Substitutions in a minibinder against a Streptomyces MerR family regulator

The starting design is a 64-residue helical minibinder that lays its first helix along a MerR family transcriptional regulator from Streptomyces, with a small additional contact from its third helix. All structures and binding changes described here are computed, and none has been measured in the lab.

Target sequence: MDSDTLYSIGELSRRTGLTVKTIRFYSDKGIVPPADRSPAGYRLYGLDALARLELARTLRDLGLDLATVRKVLDREASIPEVTEAHATALDVRIRTLRLRRAVLRAVARHAPTTMEMDLLRQLATLSRAEQRRLVSDFIDGVFEDHDINPEFVALMRSAVPELPDDPTPEQVEAWVELVGLCQNADFRDTLRRMAEDQAVEPSPQDIGALHSTLNRVMGERIDEAVSAGLLPASAKGEALSDSLGNLYAHAFERAGESDLRRWLLARLRTTTDPHAERYWQLLATINGWPASPALAPVHSWFTTAFATGDVAITKG

Starting binder sequence: MSESELRYRSFLYARDGFTLIQIYRKTGNVEYVRRQARIYRDQARAEGNDEIVEAFDHLLDLLS

Structure prediction before any mutation:
């Protein structure tokens, strides 16, 4: 019925709100071709021109290029496919801009060193895959002889740092510190030494046997607490930690070796490496995970028990 | 389990496993470490985390 109605450019302009110049441009580009010409030679458009102009305007306002808009209008591409592809491209750009904003805010918070500025520049220019590869390549470099340390490599690789799409300045700072820690020669030497070092039992015969027995009993008690769901920071967990510390203090007091007790406590306190603890804290910050009050139940129980035992020993 | 949940669980296993290996190397408490490694491995296996399972299997072989 209305398929025979023809519109002038002026009428299209009034109905769409587009300028005559814009409609002529789309007509010249074949996006909205005229259906006919008047006897005076003016361009005339069918009813479909209104729908084509409205769709073209909408897609152009959303940022699609003219070639893509023409394909959609000519039914050579589907609207769902092209709009989803464009939305995906916008997601990448939004993530890039959010990361740059977070980097700028991190710089504004603390003036970076030359090394930190270089890491921030790398972060701001790297894709997500490149960011992951930077850290994984670094881990691989620390453990060059993988056959020697495969369990360490596997564990370190399983905990991948990955910034969220809208990172905070604190997360950017944590990422810089993590990568900086991985480049630190002392940290790398520590990780290699931990992988290659063999635990050496204490030299005196009686103390060595006592040490092995106490470690076995301590492990069994911690295993029971973990199985029961006890936390080290709970009232019952603190009581268990006190009991374990007292067991150690009593056993070594009976051996009569105060220097050996001090040596043992110092050795057991080195079960945590400050760089390794910092590495895990930074990973949690980067990934947006909660700050854990304990690195692991095993670690927390040993640390708490030795701190409690040390206090009891020094009181005596 | 979602990919995000798997990543979080892998982080906990990696942190705890790293600490467990340090405890073994500093104390010689092989029996406790072996028991805990089996627990972590079996949990990771139930969760379908093959990478973590392989890490703890290797640790258990070294302690055998």
């Amino acid at each position: 019925m209305d398929s025979d109605t023809l519109y002038s450019i002026g009428e299209l302009s009034r109905r769409t709100g587009l300028t005559v110049k814009t409609i002529r441009f789309y007509s010249d580009k074949g996006i909205v071709p005229p259906a006919d010409r008047s006897p005076a030679g003016y361009r005339l458009y069918g009813l479909d021109a209104l729908a084509r102009l409205e769709l073209a305007r909408t897609l152009r306002d959303l940022g699609l290029d003219l070639a893509t808009v023409r394909k959609v209008l000519d039914r050579e591409a589907s609207i769902p496919e092209v709009t989803e592809a464009h939305a995906t491209a916008l997601d990448v750009r939004i993530r890039t801009l959010r990361l740059r904003r977070a980097v700028l805010r991190a710089v504004a918070r603390h003036a970076p060193t030359t090394m930190e500025m270089d890491l921030l520049r790398q972060l701001a220019t790297l894709s997500r895959a490149e960011q992951r590869r930077l850290v994984s390549d670094f881990i691989d470099g620390v453990f060059e002889d993988h056959d020697i340390n495969p369990e360490f490599v596997a564990l370190m690789r399983s905990a991948v740092p990955e910034l969220p799409d809208d990172p905070t300045p604190e997360q950017v700072e944590a990422w810089v510190e993590l990568v900086g820690l991985c480049q630190n020669a002392d940290f790398r030497d520590t990780l290699r030494r931990m992988a290659e070092d063999q635990a050496v039992e204490p030299s005196p015969q009686d103390i060595g046997a006592l040490h092995s027995t106490l470690n076995r009993v301590m492990g069994e008690r911690i295993d029971e607490a973990v199985s029961a769901g006890l936390l080290p920071a709970s009232a019952k967990g603190e009581a268990l930690s006190d009991s374990l510390g007292n067991l150690y203090a009593h056993a070594f007091e009976r051996a009569g070796e105060s220097d050996l007790r001090r040596w043992l406590l110092a050795r057991l306190r080195t079960t945590t490496d400050p760089h390794a603890e910092r590495y895990w804290q930074l990973l949690a910050t980067i990934n947006g995970w909660p700050a854990s009050p304990a690195l692991a139940p095993v670690h927390s129980w040993f640390t708490t028990a030795f701190a409690t035992g040390d206090v009891a020993i020094t009181k005596g | 389990m979602s990919e995000s949940e798997l990543r979080y669980r892998s982080f906990l296993y990696a942190r705890d496993g790293f600490t467990l290996i340090q405890i073994y190397r500093k104390t010689g408490n092989v029996e406790y470490v072996r028991r805990q490694a089996r627990i972590y491995r079996d949990q990771a296996r139930a969760e379908g985390n093959d990478e973590i399972v392989e890490a703890f299997d290797h640790l258990l072989d070294l302690l055998s």

On the binder's first helix, Arg7 forms a salt bridge with target Glu162, while Tyr8, Phe11 and Arg15 gather around target Trp280 and Trp289. Further along, binder Phe18 and Ile21 meet target Phe152, and binder Gln22 rests on target Met194.

The first candidate is His58Tyr, in the third helix, where the histidine lies against target Pro150 and Glu151 and hydrogen bonds to the glutamate. Compared with the starting design, the predicted binding outcome is a loss. The variant cannot be placed reliably, so its contacts are unknown, though a larger ring may fail to reproduce that hydrogen bond.

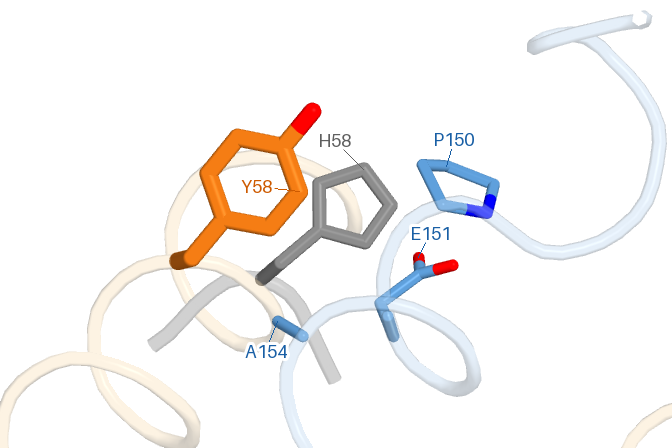
His58Tyr beside target Pro150, Glu151 and Ala154, with the old side chain in gray, the new one in orange and target residues in blue. Throughout, dashed lines are the polar contacts of just the one model drawn; the text counts only contacts that most of the models share.

Ser10His replaces a first-helix serine that has no consistent contact with the target. The binder bearing it is predicted to stick far better than the starting design. The histidine rests on target Leu155 and Ser158 and hydrogen bonds to the latter. The binder also shifts, bringing its Leu12 and Tyr13 against target Leu295 and its Ile23 against target Thr271. The ring probably spans a gap that serine is too short to cross. This design becomes the current lead.

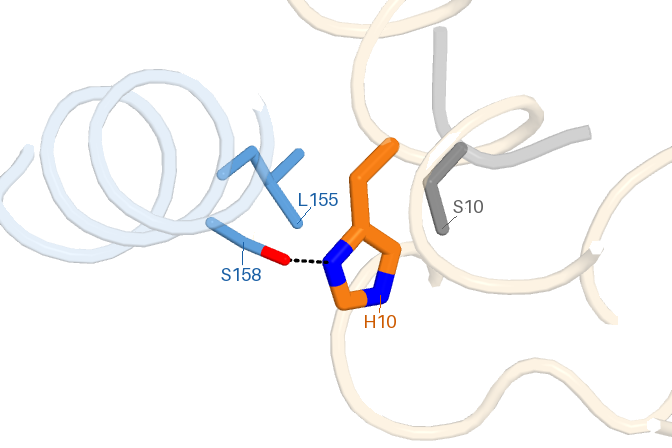
Ser10His with target Leu155 and Ser158.

His10Arg exchanges that histidine, seated on target Leu155 and Ser158, for a long, charged side chain. Under this variant, interaction with the target is expected to be disfavoured relative to the current lead. Arginine only grazes Ser158, which suggests that the site rewards a compact hydrogen-bonding ring more than reach alone. His10 stays.

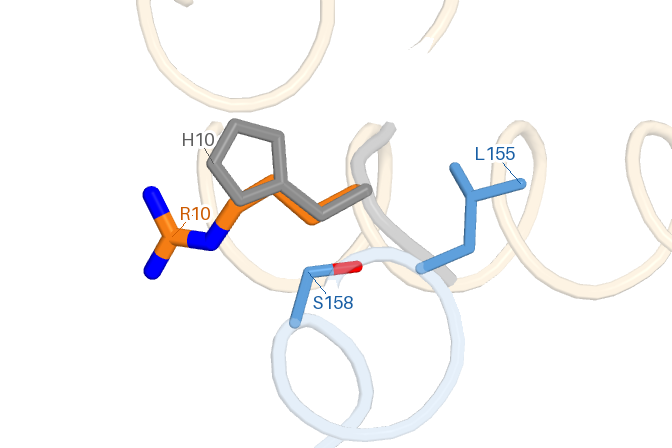
His10Arg with target Leu155 and Ser158.

Arg15Gln alters a first-helix arginine that lies on target Trp280 and hydrogen bonds to the backbone of target Ser292. Carrying it, the binder is predicted to bind far worse than the current lead. Glutamine still meets Trp280, but the backbone bond disappears, as do the contacts of binder Leu12, Tyr13 and Ile23. Arginine's length and charged tip probably let it serve both ring and backbone, and it is retained.

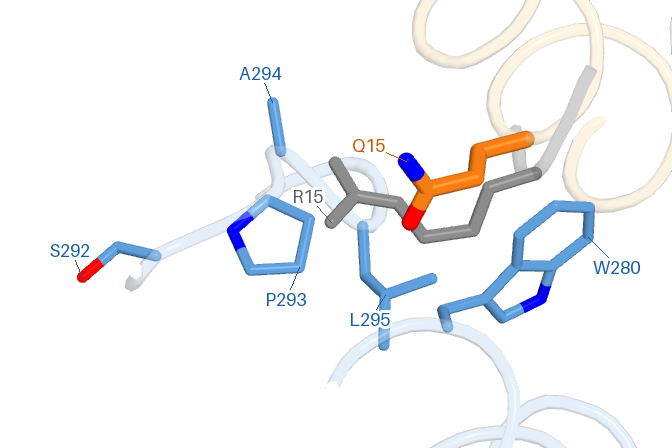
Arg15Gln with target Trp280 and Ser292 through Leu295.

Tyr40Trp enlarges a second-helix residue that touches target Leu295 and Ala296. With it, the modelled complex seems more loosely bound than with the current lead. Tryptophan finds no lasting contact, and binder Tyr13 and Ile23 lose theirs, although binder Ala14 gains target Met156. The double ring may be too bulky to sit where tyrosine does, and Tyr40 stays.

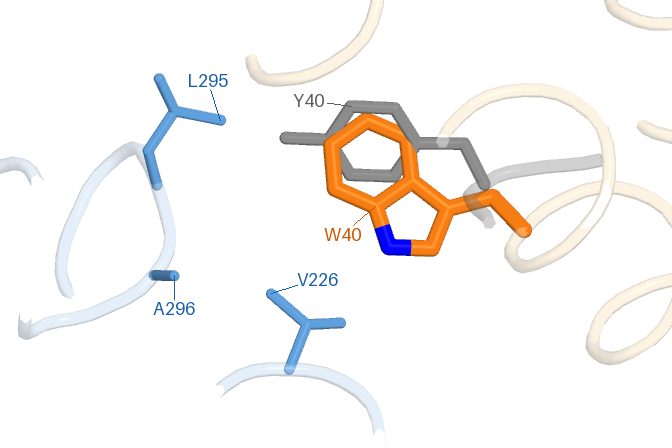
Tyr40Trp with target Val226, Leu295 and Ala296.

Phe56Tyr adds a hydroxyl to a third-helix ring that rests against target Phe152. As far as predicted binding goes, the substitution is strongly detrimental, and the current lead stands. No dependable arrangement of the complex emerges. One plausible cost is the burial of a polar group in nonpolar surroundings.

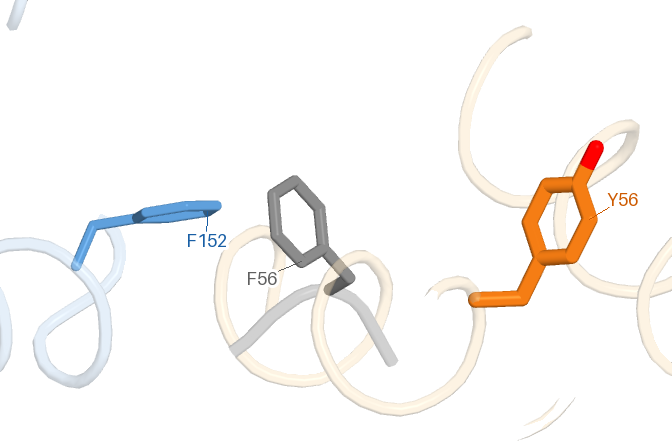
Phe56Tyr, overlaid on the earlier design's pose, with target Phe152.

Tyr8Glu puts an acid in place of the first-helix ring that covers target Trp289 and Pro290. Against the current lead, the computed binding outcome is a large loss. The binder's placement becomes uncertain. Tryptophan and proline both pair well with aromatic faces, so a carboxylate is probably a poor substitute, and Tyr8 is kept.

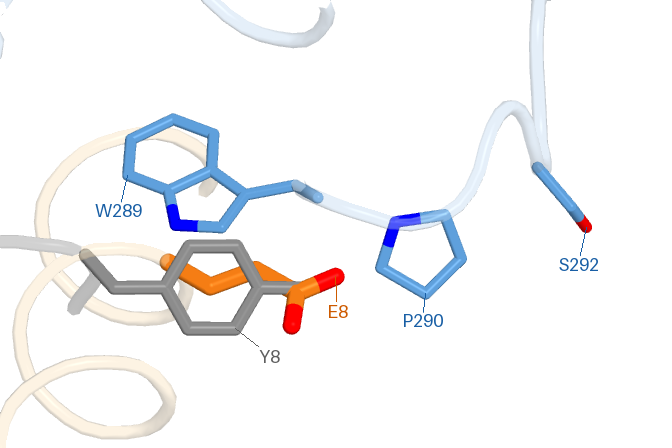
Tyr8Glu with target Trp289, Pro290 and Ser292.

Lys26Gly removes a side chain near the end of the first helix that touches target Thr271 and forms a salt bridge with target Glu201, while lying near the like charge of target Arg267. This binder is expected to stick far worse than the current lead, and its position is unresolved. Lost contacts and glycine's tendency to loosen helices could both outweigh any relief of repulsion. Lys26 remains.

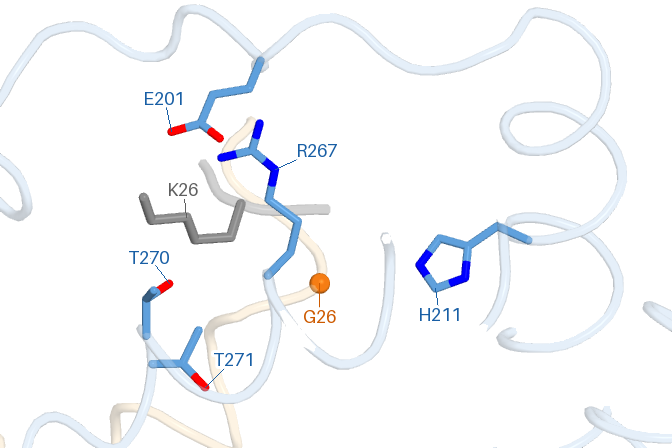
Lys26Gly, overlaid on the earlier design's pose, with target Glu201, His211, Arg267, Thr270 and Thr271.

Phe11Ile changes the first-helix residue nestled among target Trp280, Leu283, Ala284 and Trp289. Interaction is predicted to be heavily disfavoured relative to the current lead, so Phe11 stays. There is no trustworthy structure to inspect, but the shorter, branched isoleucine probably cannot fill this hydrophobic pocket as a flat ring does.

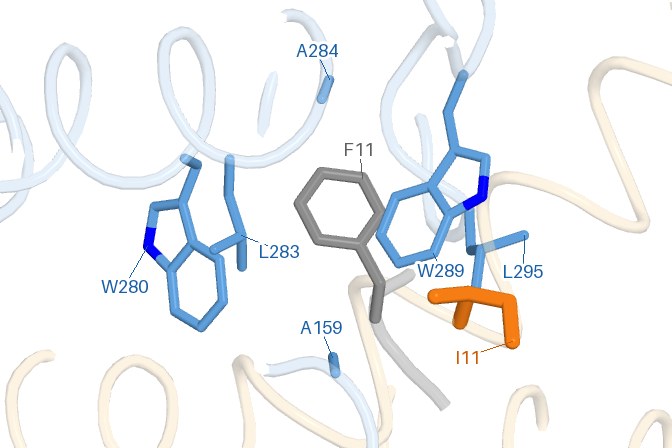
Phe11Ile, overlaid on the earlier design's pose, with target residues including Trp280, Leu283, Ala284 and Trp289.

Phe56Leu returns to the ring beside target Phe152, this time with an aliphatic replacement. Carrying it, the binder is computed to bind far worse than the current lead, again without a clear placement. Since tyrosine also fares badly, the position seems to need a side chain that is both aromatic and nonpolar, whether for the interface or for the binder's own fold. Phe56 is kept.

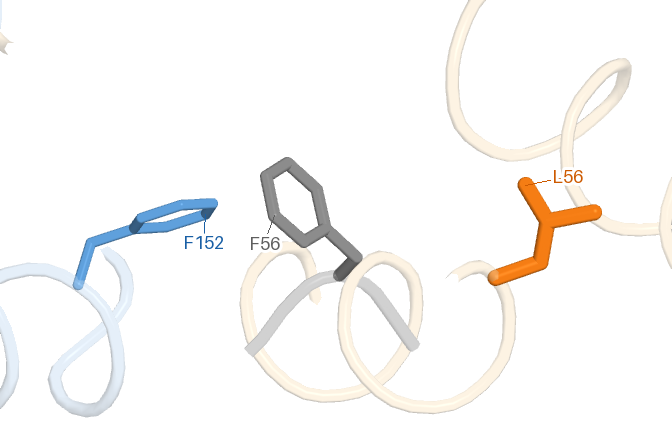
Phe56Leu, overlaid on the earlier design's pose, with target Phe152.

Ala55Phe enlarges a third-helix alanine that sits against target Glu151 and Phe152, its backbone hydrogen bonded to target Asn149. The modelled complex seems about as tightly bound as with the current lead. Phenylalanine keeps Glu151 and Phe152 and adds target Leu155, but lacks the backbone bond. The binder shifts, so that its Arg15 and Phe18 gain contacts while its His10 leaves target Leu155 and its Leu12 and Tyr13 leave target Leu295. These changes appear to cancel, and the substitution is not carried forward.

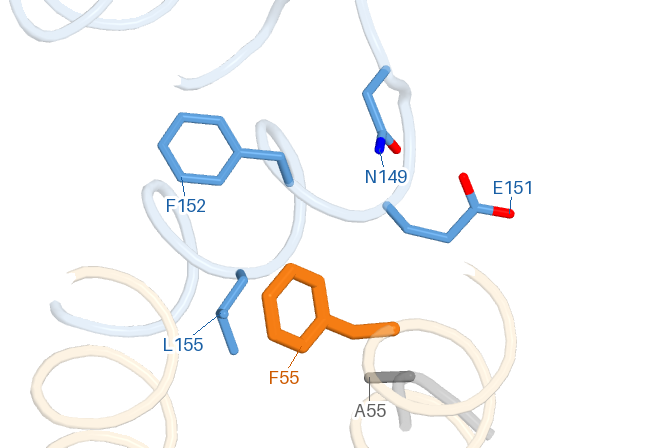
Ala55Phe with target Asn149, Glu151, Phe152 and Leu155.

His58Trp replaces the histidine that, in the current lead, touches target Asn149, Pro150 and Glu151 and hydrogen bonds to the glutamate. For predicted binding, it is detrimental. Tryptophan reaches target Phe152 but gives up Pro150 and the hydrogen bond, and binder Tyr13 and Ile23 lose contacts. Together with the tyrosine result, this suggests that a small polar ring fits best, and His58 stays.

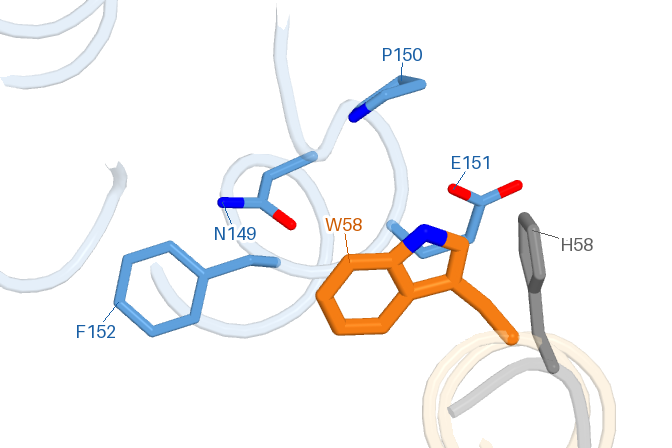
His58Trp with target Asn149, Pro150, Glu151 and Phe152.

Leu62Tyr changes a residue near the end of the third helix that only brushes target Gln198. With the current lead as the comparison, the predicted outcome is a gain. Tyrosine settles against Gln198, probably because its longer, partly polar side chain suits the glutamine. Elsewhere, binder Phe18 gains target Val153 and binder Lys26 hydrogen bonds to target Thr270. Binder Ile23 loses target Thr271, so that contact appears dispensable. This design, carrying His10 and Tyr62, becomes the current lead.

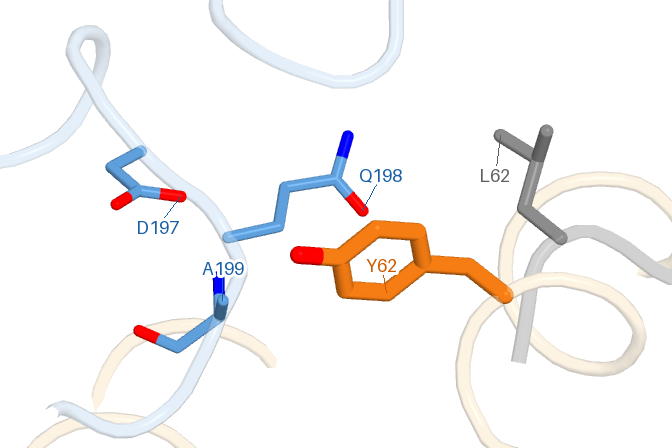
Leu62Tyr with target Asp197, Gln198 and Ala199.

Asp16Leu makes a first-helix residue lying against target Leu295 hydrophobic. The binder bearing it is predicted to stick worse than the current lead. Leucine still touches Leu295 and binder Arg15 gains a salt bridge with target Glu277, but binder Tyr40 loses its hold on Leu295. The leucine may displace the tyrosine, although the contacts do not settle the cause. Asp16 is retained.

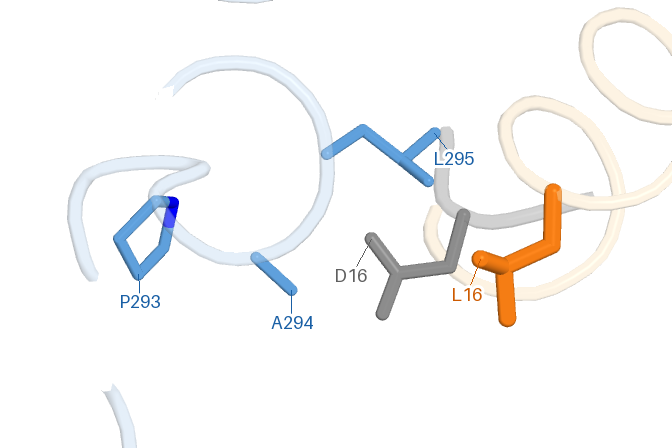
Asp16Leu with target Pro293, Ala294 and Leu295.

Ala55Ser adds a hydroxyl to the alanine that meets target Asn149, Glu151 and Phe152. Under this variant, interaction is expected to be strongly disfavoured relative to the current lead. Serine only skims target Glu151 and Leu155, losing Phe152 and the backbone bond to Asn149, and binder His10, Phe18 and Tyr24 also shed contacts. Because phenylalanine is tolerated here, polarity or serine's weaker helix preference is a likelier cause than size. Ala55 stays.

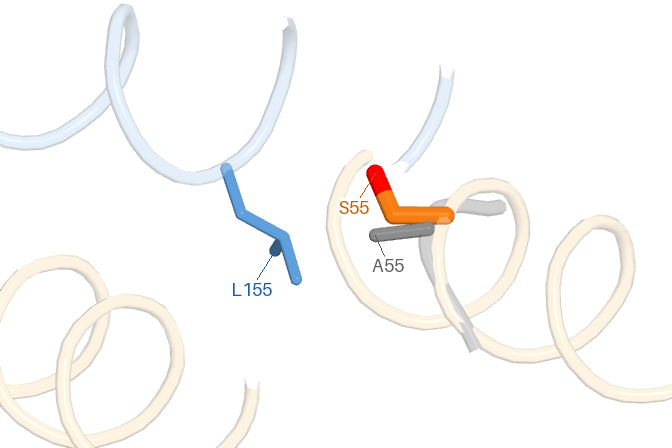
Ala55Ser, with the earlier binder overlaid on the new pose, beside target Leu155.

The best design overall combines Ser10His and Leu62Tyr. Its interface is modelled with confidence, and it is predicted to bind far better than the starting design.

Final binder sequence: MSESELRYRHFLYARDGFTLIQIYRKTGNVEYVRRQARIYRDQARAEGNDEIVEAFDHLLDYLS

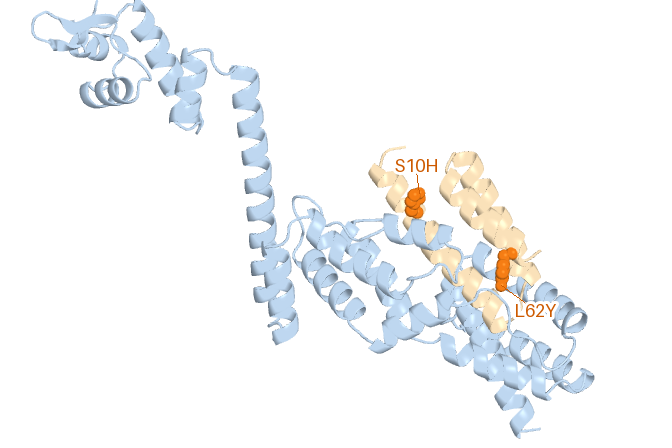
The whole final complex, with the target in pale blue, the binder in pale orange and the substituted His10 and Tyr62 side chains as orange spheres.

The predictions favour a binder that meets this target's aromatic residues with rings of its own: Tyr8 on target Trp289 and Pro290, Phe11 in the pocket lined by target Trp280 and Trp289, and Phe56 on target Phe152. Binder Phe18 and Ile21 share that last patch, though neither is tested by substitution. Around these anchors, the predictions favour long basic side chains at binder positions 15 and 26, histidines at 10 and 58 to hydrogen bond with target Ser158 and Glu151, a nonpolar residue at 55, and tyrosine at 62 to reach target Gln198.

They argue against trading the anchoring rings for aliphatic or charged side chains, adding hydroxyls at binder positions 55 and 56, enlarging the rings at 40 and 58, or replacing Asp16 with leucine. Both predicted gains come from placing a ring with some polar character where the binder makes little or no contact, while leaving the established anchors in place.